The target is an ArsR family transcriptional regulator.

Target sequence: MAANPETEHRRLSILRHLERSSDYTSNASILIDVVNGVGVSTTEDQMRAALAWLADAELIEMTDHGHVVIATATVRGAEVALGRSVYPGVKRPTARR

Starting minibinder sequence: DIIRNFFRHLRDNRALFRYLIERWRRRRRGGIDFRELRRIFRQFFRNVRIILRRFRRELRRFLRRLA

Predicted complex (target, then binder):
Amino acid sequence: MAANPETEHRRLSILRHLERSSDYTSNASILIDVVNGVGVSTTEDQMRAALAWLADAELIEMTDHGHVVIATATVRGAEVALGRSVYPGVKRPTARR
Amino acid sequence: DIIRNFFRHLRDNRALFRYLIERWRRRRRGGIDFRELRRIFRQFFRNVRIILRRFRRELRRFLRRLA
Repeated sequence: MAANPETEHRRLSILRHLERSSDYTSNASILIDVVNGVGVSTTEDQMRAALAWLADAELIEMTDHGHVVIATATVRGAEVALGRSVYPGVKRPTARR
Repeated sequence: DIIRNFFRHLRDNRALFRYLIERWRRRRRGGIDFRELRRIFRQFFRNVRIILRRFRRELRRFLRRLA
């Protein structure tokens, strides 16, 4: 089943935040807040699924540290966030200024 | 609950900070890279502000429902 637009938007929003973060790295609980803040309703289960998908696609790497899930964007994940590459299943960025 | 989530989010942010500091320590080569350290601290405090704003918003919503 192809991903719906909300799911693809969630994936892009995660990558965009990671690209702007120190060392492309943030944690899952902050990502939930950020993605909800841009208007994409996201539960903990939805975030877990999105991160798993992004990790399988090699757009992020995941690490457990002290019982917290840490996500780091790969170089390819950062390029997708910036709109330099297209990856099926991730929404294309609509605006860059 | 609101309070439990607030402290959980603070704990998770502290763990991220420790992770980034440990990586910064391992990657240093010769001198202290103050620019990267500054970025790590900036991210930590930015995340604290996000957590506090969410807590205040949730508390305010809860208190309005009681009134």

All structures and binding outcomes here are computed predictions, not measurements.

The first candidate makes the edit Arg23Tyr in the binder's first helix, where the arginine forms a salt bridge with the target's Asp23. This variant's affinity is estimated to be far lower than that of the incumbent, the best design so far, which here is the starting sequence. The binder can no longer be placed on the target with confidence. Tyrosine both removes a positive charge and adds a rigid ring, and this candidate alone cannot tell us which matters.

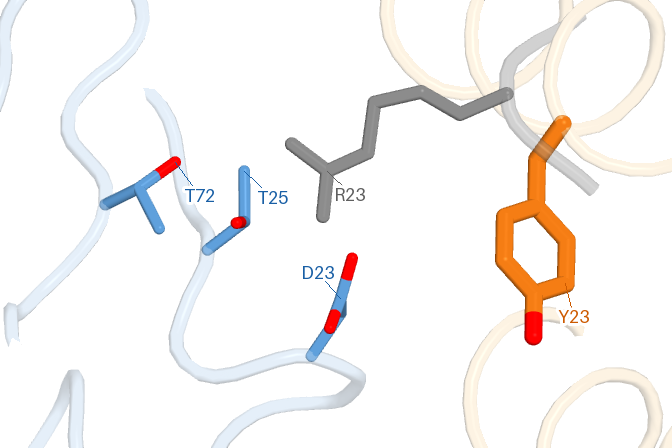
Arg23Tyr is laid onto the earlier design's pose, with the old side chain in gray, the new one in orange and target residues Asp23, Thr25 and Thr72 in blue. Each close-up shows one of several predicted models, with close polar atoms joined by dashes; the text goes by what most predictions agree on, which may be fewer bonds.

Tyr19Leu+Leu20Ser+Arg23Leu alters a patch of the same helix. Binder Tyr19 rests against target His65 and Ile70, Leu20 against target Thr25, and Arg23 pairs with target Asp23. The predicted consequence is that binding worsens greatly, so the incumbent stays. No reliable binding arrangement emerges. Losing an aromatic ring, a hydrophobic side chain and a charge plausibly disrupts this face of the helix, but the blame cannot be divided.

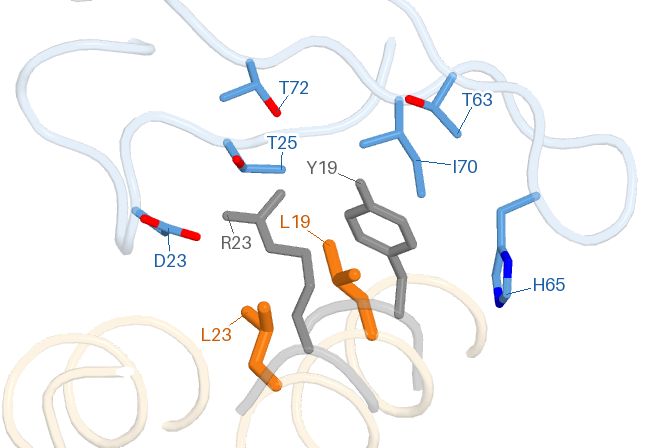
Tyr19Leu and Arg23Leu are laid onto the earlier design's pose, beside target Asp23, Thr25, Thr63, His65, Ile70 and Thr72.

Arg27Glu+Gln43His+Asn47Asp spans both binder helices. In the first, Arg27 makes a salt bridge with target Asp23. In the second, Gln43 hydrogen-bonds to the backbone of target Ser22 and Thr25, and Asn47 lies against target Ile30. When it comes to this combination, modelled binding gets worse, and the edits are dropped. The binder's placement is uncertain. Glutamate may repel the aspartate that arginine attracted, although either of the other edits could also be responsible.

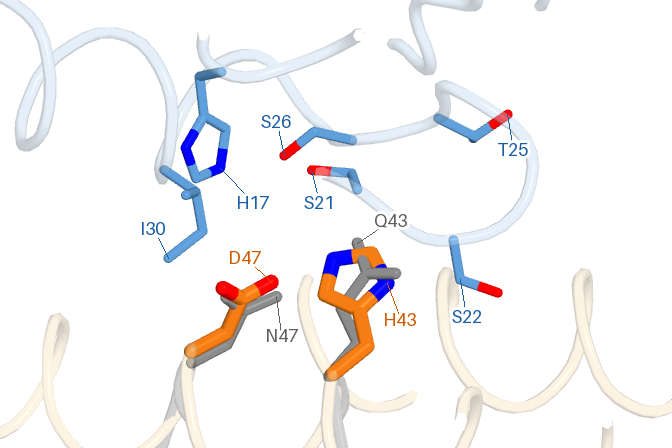
Gln43His and Asn47Asp are shown with target His17, Ser21, Ser22, Thr25, Ser26 and Ile30.

Gln43Thr changes only the binder glutamine, which packs against target Ser22 as well as bonding to the target's backbone. The expected effect on affinity is detrimental, and Gln43 stays. Again the prediction settles on no dependable complex. Threonine is polar too, but it is short and branched, and probably cannot reach the backbone groups that glutamine's amide does.

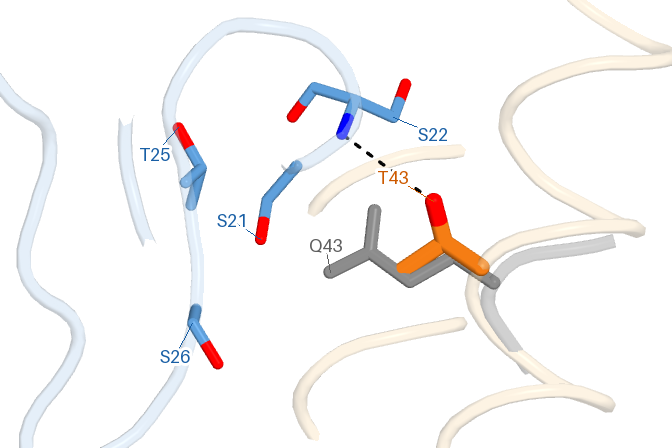
Gln43Thr is shown with target Ser21, Ser22, Thr25 and Ser26.

Next comes Leu16Ile+Asn47Glu+Arg54Pro. Binder Leu16 sits against target Ser26, Asn27 and Ile70, Asn47 against target Ile30, and Arg54, in the second helix, both packs and forms a salt bridge with target Asp33. The computed affinity conferred by these edits trails that of the incumbent, so none is kept. Ile16 touches target Asn27, Val68 and Ile70, and Glu47 adds hydrogen bonds to target His17 and Ser26. Pro54 still touches target Asp33, but that salt bridge is gone, as is one between binder Arg8 and target Glu44. These losses, or proline's tendency to distort a helix, may outweigh the new bonds.

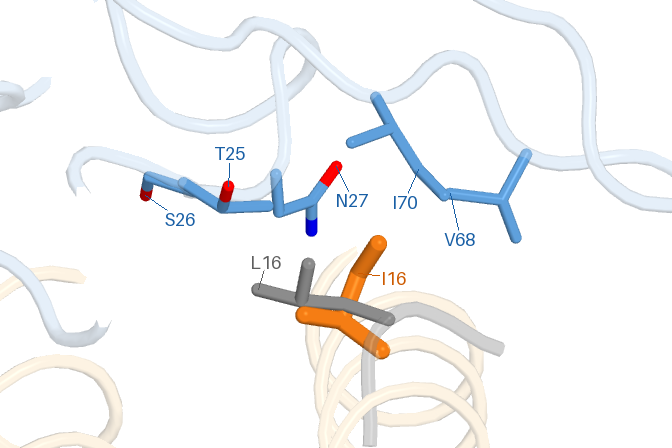
Leu16Ile is shown with target Thr25, Ser26, Asn27, Val68 and Ile70.

Arg39Ser replaces a residue in the binder's second helix that only grazes target Ser22. The variant's affinity is estimated to be higher than that of the incumbent, and it becomes the new incumbent. Ser39 makes a hydrogen bond to target Ser22. A short polar side chain seems to fit beside this target loop better than a long, flexible arginine.

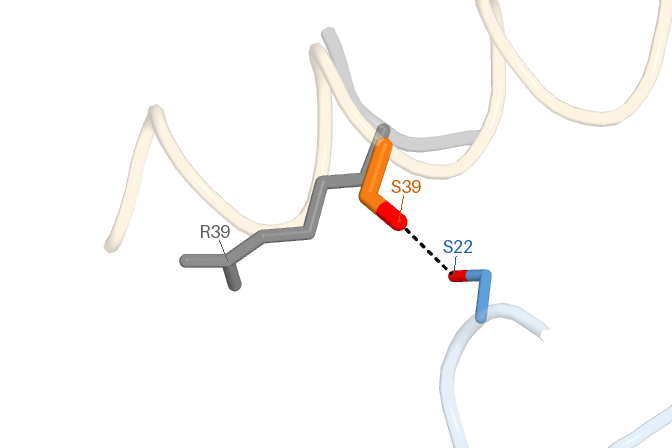
Arg39Ser is shown with target Ser22.

With Ser39 in place, Arg23Asn shortens a binder residue that now hydrogen-bonds to target Thr25 as well as pairing with target Asp23. Here the prediction is that binding holds about level, which leaves the incumbent in place. Asn23 hardly reaches target Asp23, while binder Ser39 and Gln43 gain hydrogen bonds to target Ser22. The salt bridge therefore looks dispensable, at least in this background. Tyrosine's earlier trouble may have come more from its bulky ring than from the missing charge.

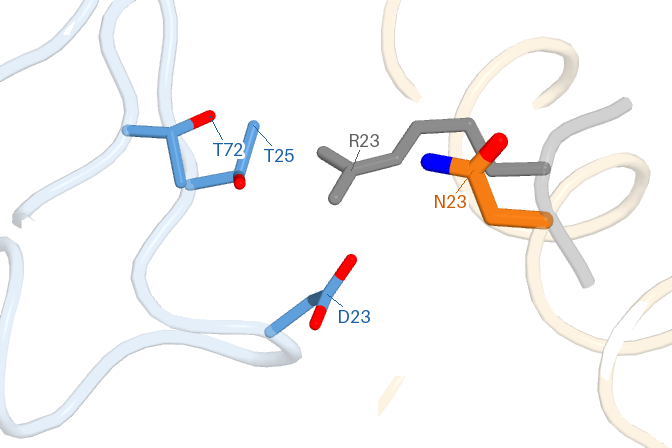
Arg23Asn is shown with target Asp23, Thr25 and Thr72.

Asn47Leu puts a hydrophobic side chain of similar size where the binder's asparagine meets target Ile30. With this edit, predicted binding gets much worse, and Asn47 is retained. Leu47 only skims target His17, Ser26 and Ile30. Elsewhere, binder His9 bonds to target Asp33, binder Asp12 bonds to target Ser29, and binder Gln43 touches target Ser21, which suggests a shifted fit. The surroundings of position 47 are partly polar and may suit a compact amide better: one hydrophobic neighbour does not make a hydrophobic pocket.

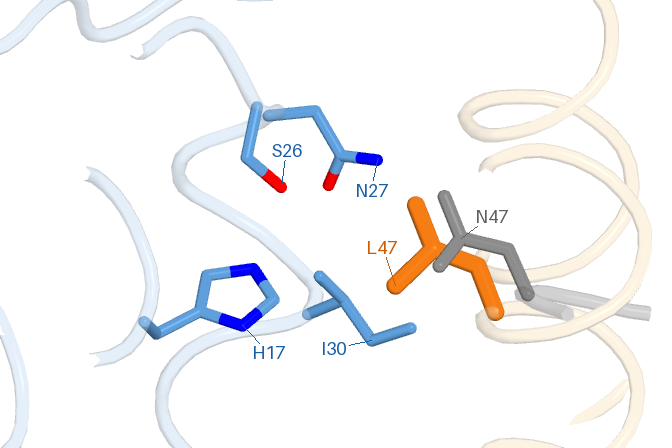
Asn47Leu is shown with target His17, Ser26, Asn27 and Ile30.

Asp12Glu lengthens an acidic side chain in the binder's first helix that rests on target Val68. The computed effect on affinity is beneficial, and Glu12 joins Ser39 in the incumbent. It keeps the contact with target Val68 and adds a hydrogen bond to target Ser29, probably because the extra methylene gives it more reach. Binder Ser39 and Gln43 also gain hydrogen bonds to target Ser22, so some of the benefit may arise there.

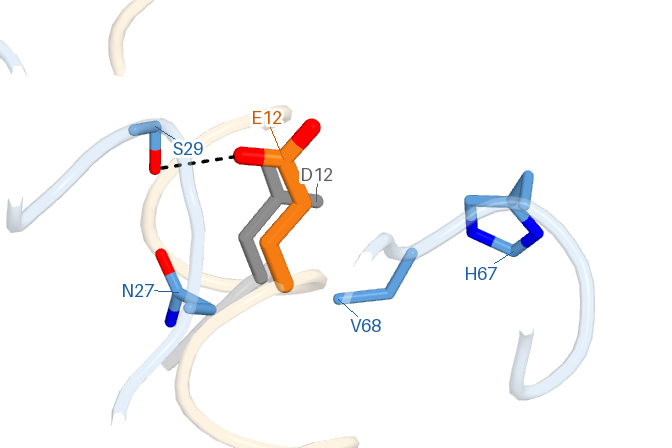
Asp12Glu is shown with target Asn27, Ser29, His67 and Val68.

In Arg8Asn+Asn13Lys+Arg54Glu, the outgoing Arg8 and Asn13 of the first helix lightly brush target Glu44 and Asn27, respectively, while Arg54 forms its salt bridge with target Asp33. The predicted affinity trails the incumbent's by a wide margin, and the edits are discarded. No trustworthy placement is found. An acid facing target Asp33 would turn attraction into repulsion, a plausible cause, though Arg54Glu is not tested alone.

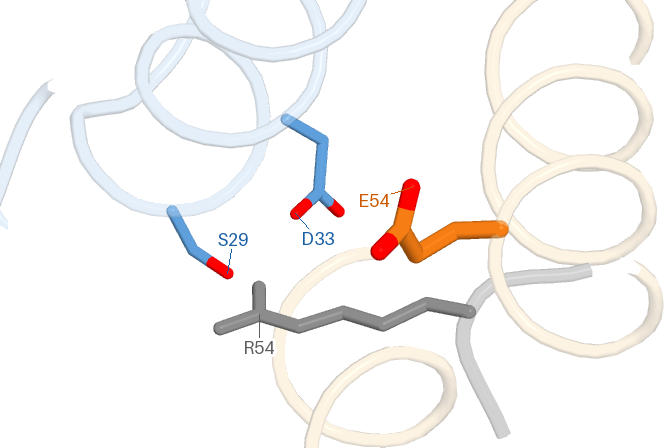
Arg54Glu is shown with target Ser29 and Asp33.

Arg23Gln+Ser39Asp+Arg46Gly edits the binder around one target loop. Arg23 bonds with target Asp23 and Thr25, Ser39 bonds with target Ser22, and Arg46 just reaches target His17 and Ser21. The variant's affinity is estimated to be close to that of the incumbent, which stays. Gln23 makes only slight contact with target Asp23, Asp39 keeps a backbone hydrogen bond with target Ser22, and Gly46 has no lasting contact. Position 23 again appears to accept a polar amide, and position 39 may need a short polar residue more than serine itself.

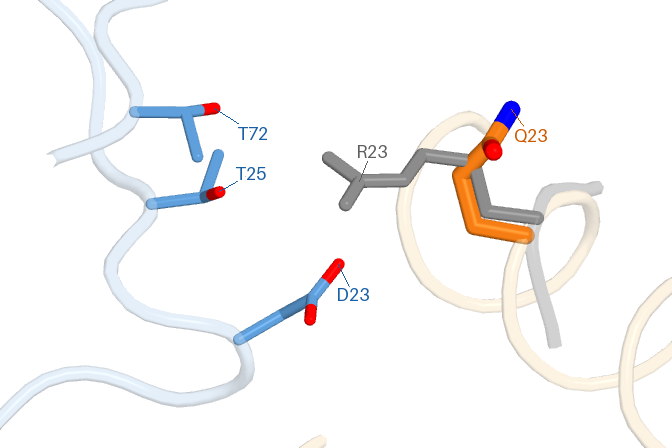
Arg23Gln is shown with target Asp23, Thr25 and Thr72.

Glu22Ala trims a residue in the binder's first helix that has marginal contact with target His65. The modelled consequence is that binding holds, and the edit is not adopted. Ala22 makes no persistent contact with the target, so the glutamate's glancing touch probably contributes little.

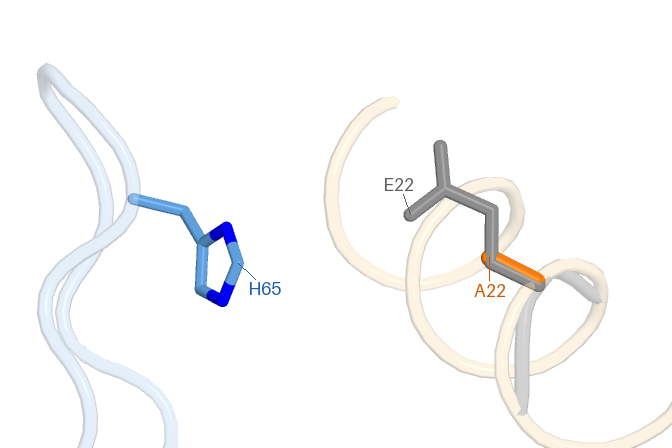
Glu22Ala is shown with target His65.

Arg49Pro falls in the binder's second helix, at a residue with no regular partner on the target. As for predicted binding, it stays about where it was, and the incumbent keeps Arg49. Pro49 also stays clear of the target. Proline lacks the backbone NH needed for helical hydrogen bonding and usually strains a helix, and the contacts do not explain why it is tolerated here.

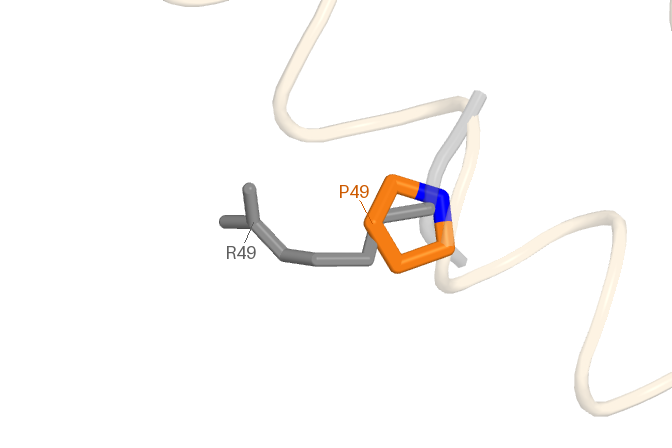
Arg49Pro is shown, with no target residue close enough to draw.

Ala15Val+Leu59Ile+Leu66Asn combines an edit in the binder's first helix, where Ala15 rests on target Val68, with two at second-helix leucines that do not engage the target. The expected effect on affinity is beneficial, and all three pass into the incumbent. Val15 packs against both target His65 and Val68, while Ile59 and Asn66 remain outside the interface. Valine's additional methyl groups may fill space against the target's strands, but no candidate separates that edit from the other two.

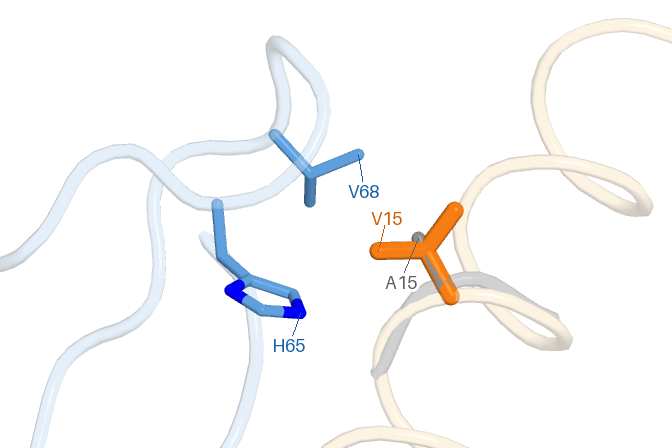
Ala15Val is shown with target His65 and Val68.

Glu36Asp shortens an acid in the binder's second helix that lies near another negative charge, target Asp23. The computed affinity roughly equals that of the incumbent, so Glu36 remains. Asp36 is no longer close to that charge and faintly touches target Ser22. Any repulsion relieved is apparently too weak to matter much.

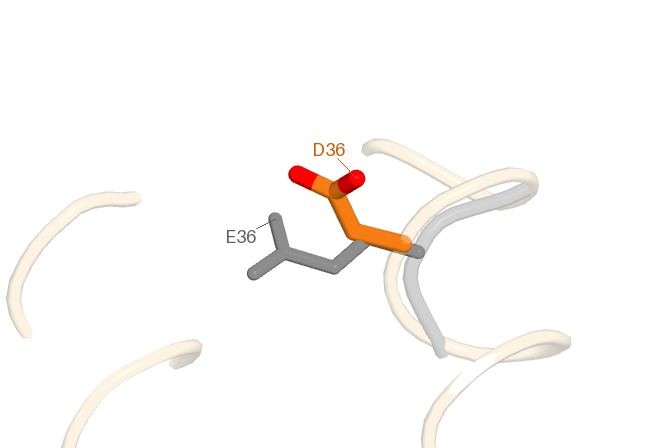
Glu36Asp is shown, with no target residue near enough to draw.

His9Tyr enlarges a ring in the binder's first helix that grazes target Ser29. This variant's affinity is estimated to be near the incumbent's, and it is not carried forward. Tyr9 lies more fully against target Ser29, but covering a small polar side chain probably offers little reward.

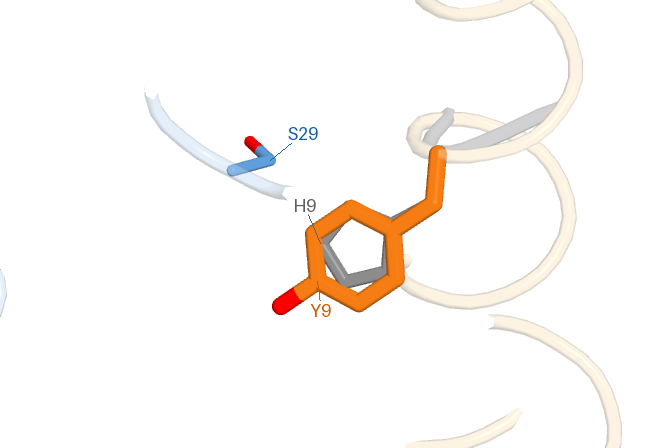
His9Tyr is shown with target Ser29.

Phe45Leu replaces an aromatic residue in the binder's second helix that has no sustained contact with the target. The predicted result is that binding holds, and the incumbent is unchanged. Leu45 likewise finds no partner, though binder Arg46 now comes near the positively charged target Arg20. Neither the smaller side chain nor that approach of like charges seems costly.

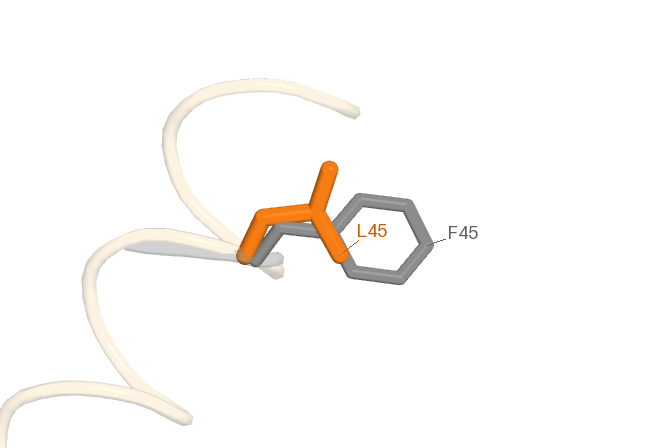
Phe45Leu is shown, with no target residue within drawing range.

Ile40Val removes a methyl group from a second-helix binder residue that lightly touches target Ser22. When it comes to this edit, modelled binding stays about where it was, and Ile40 is kept. Val40 touches the same serine just as lightly, suggesting that the methyl does little at the interface.

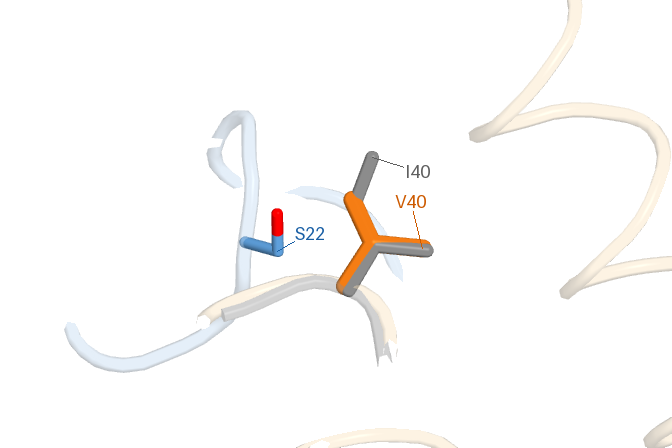
Ile40Val is shown with target Ser22.

Arg27Lys exchanges one basic residue for another where the binder's first helix forms a salt bridge with target Asp23. No appreciable effect on affinity is expected, and the incumbent stands. Lys27 preserves the salt bridge, so positive charge seems to serve here without arginine's particular shape.

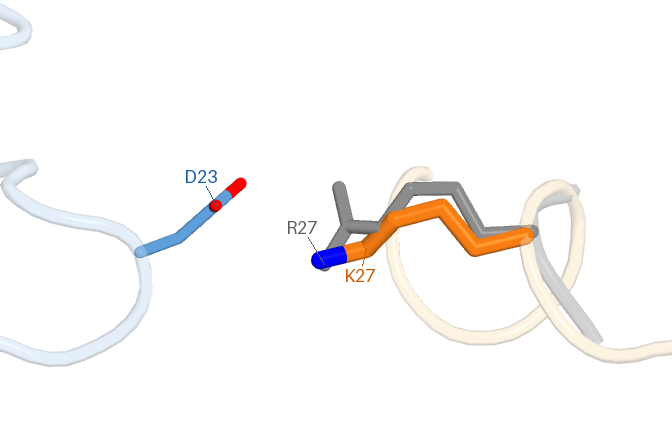
Arg27Lys is shown with target Asp23.

The best design overall carries Asp12Glu+Ala15Val+Arg39Ser+Leu59Ile+Leu66Asn. It is predicted to bind far better than the starting design, and its interface is modelled with confidence.

Final sequence: DIIRNFFRHLRENRVLFRYLIERWRRRRRGGIDFRELRSIFRQFFRNVRIILRRFRREIRRFLRRNA

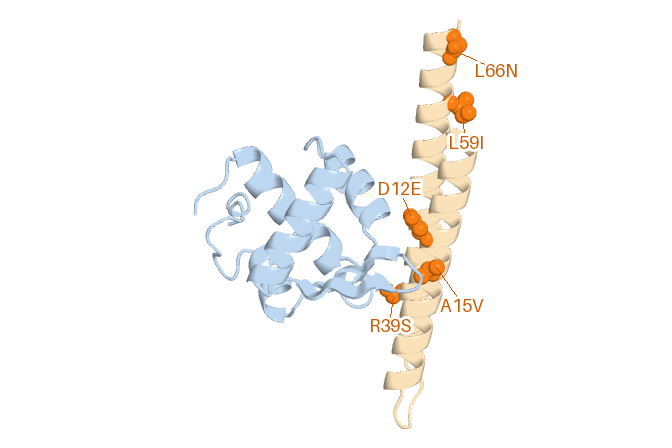
The whole final complex is shown with the target in pale blue, the binder in pale orange and the side chains that differ from the start as orange spheres.

The predictions favor a binder whose first helix lays hydrophobic and aromatic side chains across the target's strands. Val15 covers target His65 and Val68; Leu16 meets target Ser26, Asn27 and Ile70; Tyr19 spans target Thr25, Thr63, His65 and Ile70; and Leu20 rests on target Thr25. These binder positions change only in combinations, so their individual needs are inferred mainly from contacts. Beside them, position 12 does better with glutamate, which reaches target Ser29. Binder positions 23 and 27 face the acidic target Asp23: the former accepts arginine, asparagine or glutamine, and the latter arginine or lysine.

On the binder's second helix, the predictions favor a short polar residue at 39 and glutamine at 43, for hydrogen bonds around target Ser22, and asparagine at 47 against target Ile30. Binder Ile50 and Ile51, never edited, also pack against that isoleucine, and Arg54 supplies a positive partner for target Asp33. Edits at the binder's more peripheral positions 9, 22, 36, 40, 45 and 49 make little predicted difference.

The clearest things to avoid in the binder, each predicted to weaken binding on its own, are tyrosine at 23, threonine at 43 and leucine at 47. With less certainty, because the evidence comes from combined edits, the predictions also argue against shrinking Tyr19 and Leu20, placing acids at 27, 47 or 54, and putting proline at 54.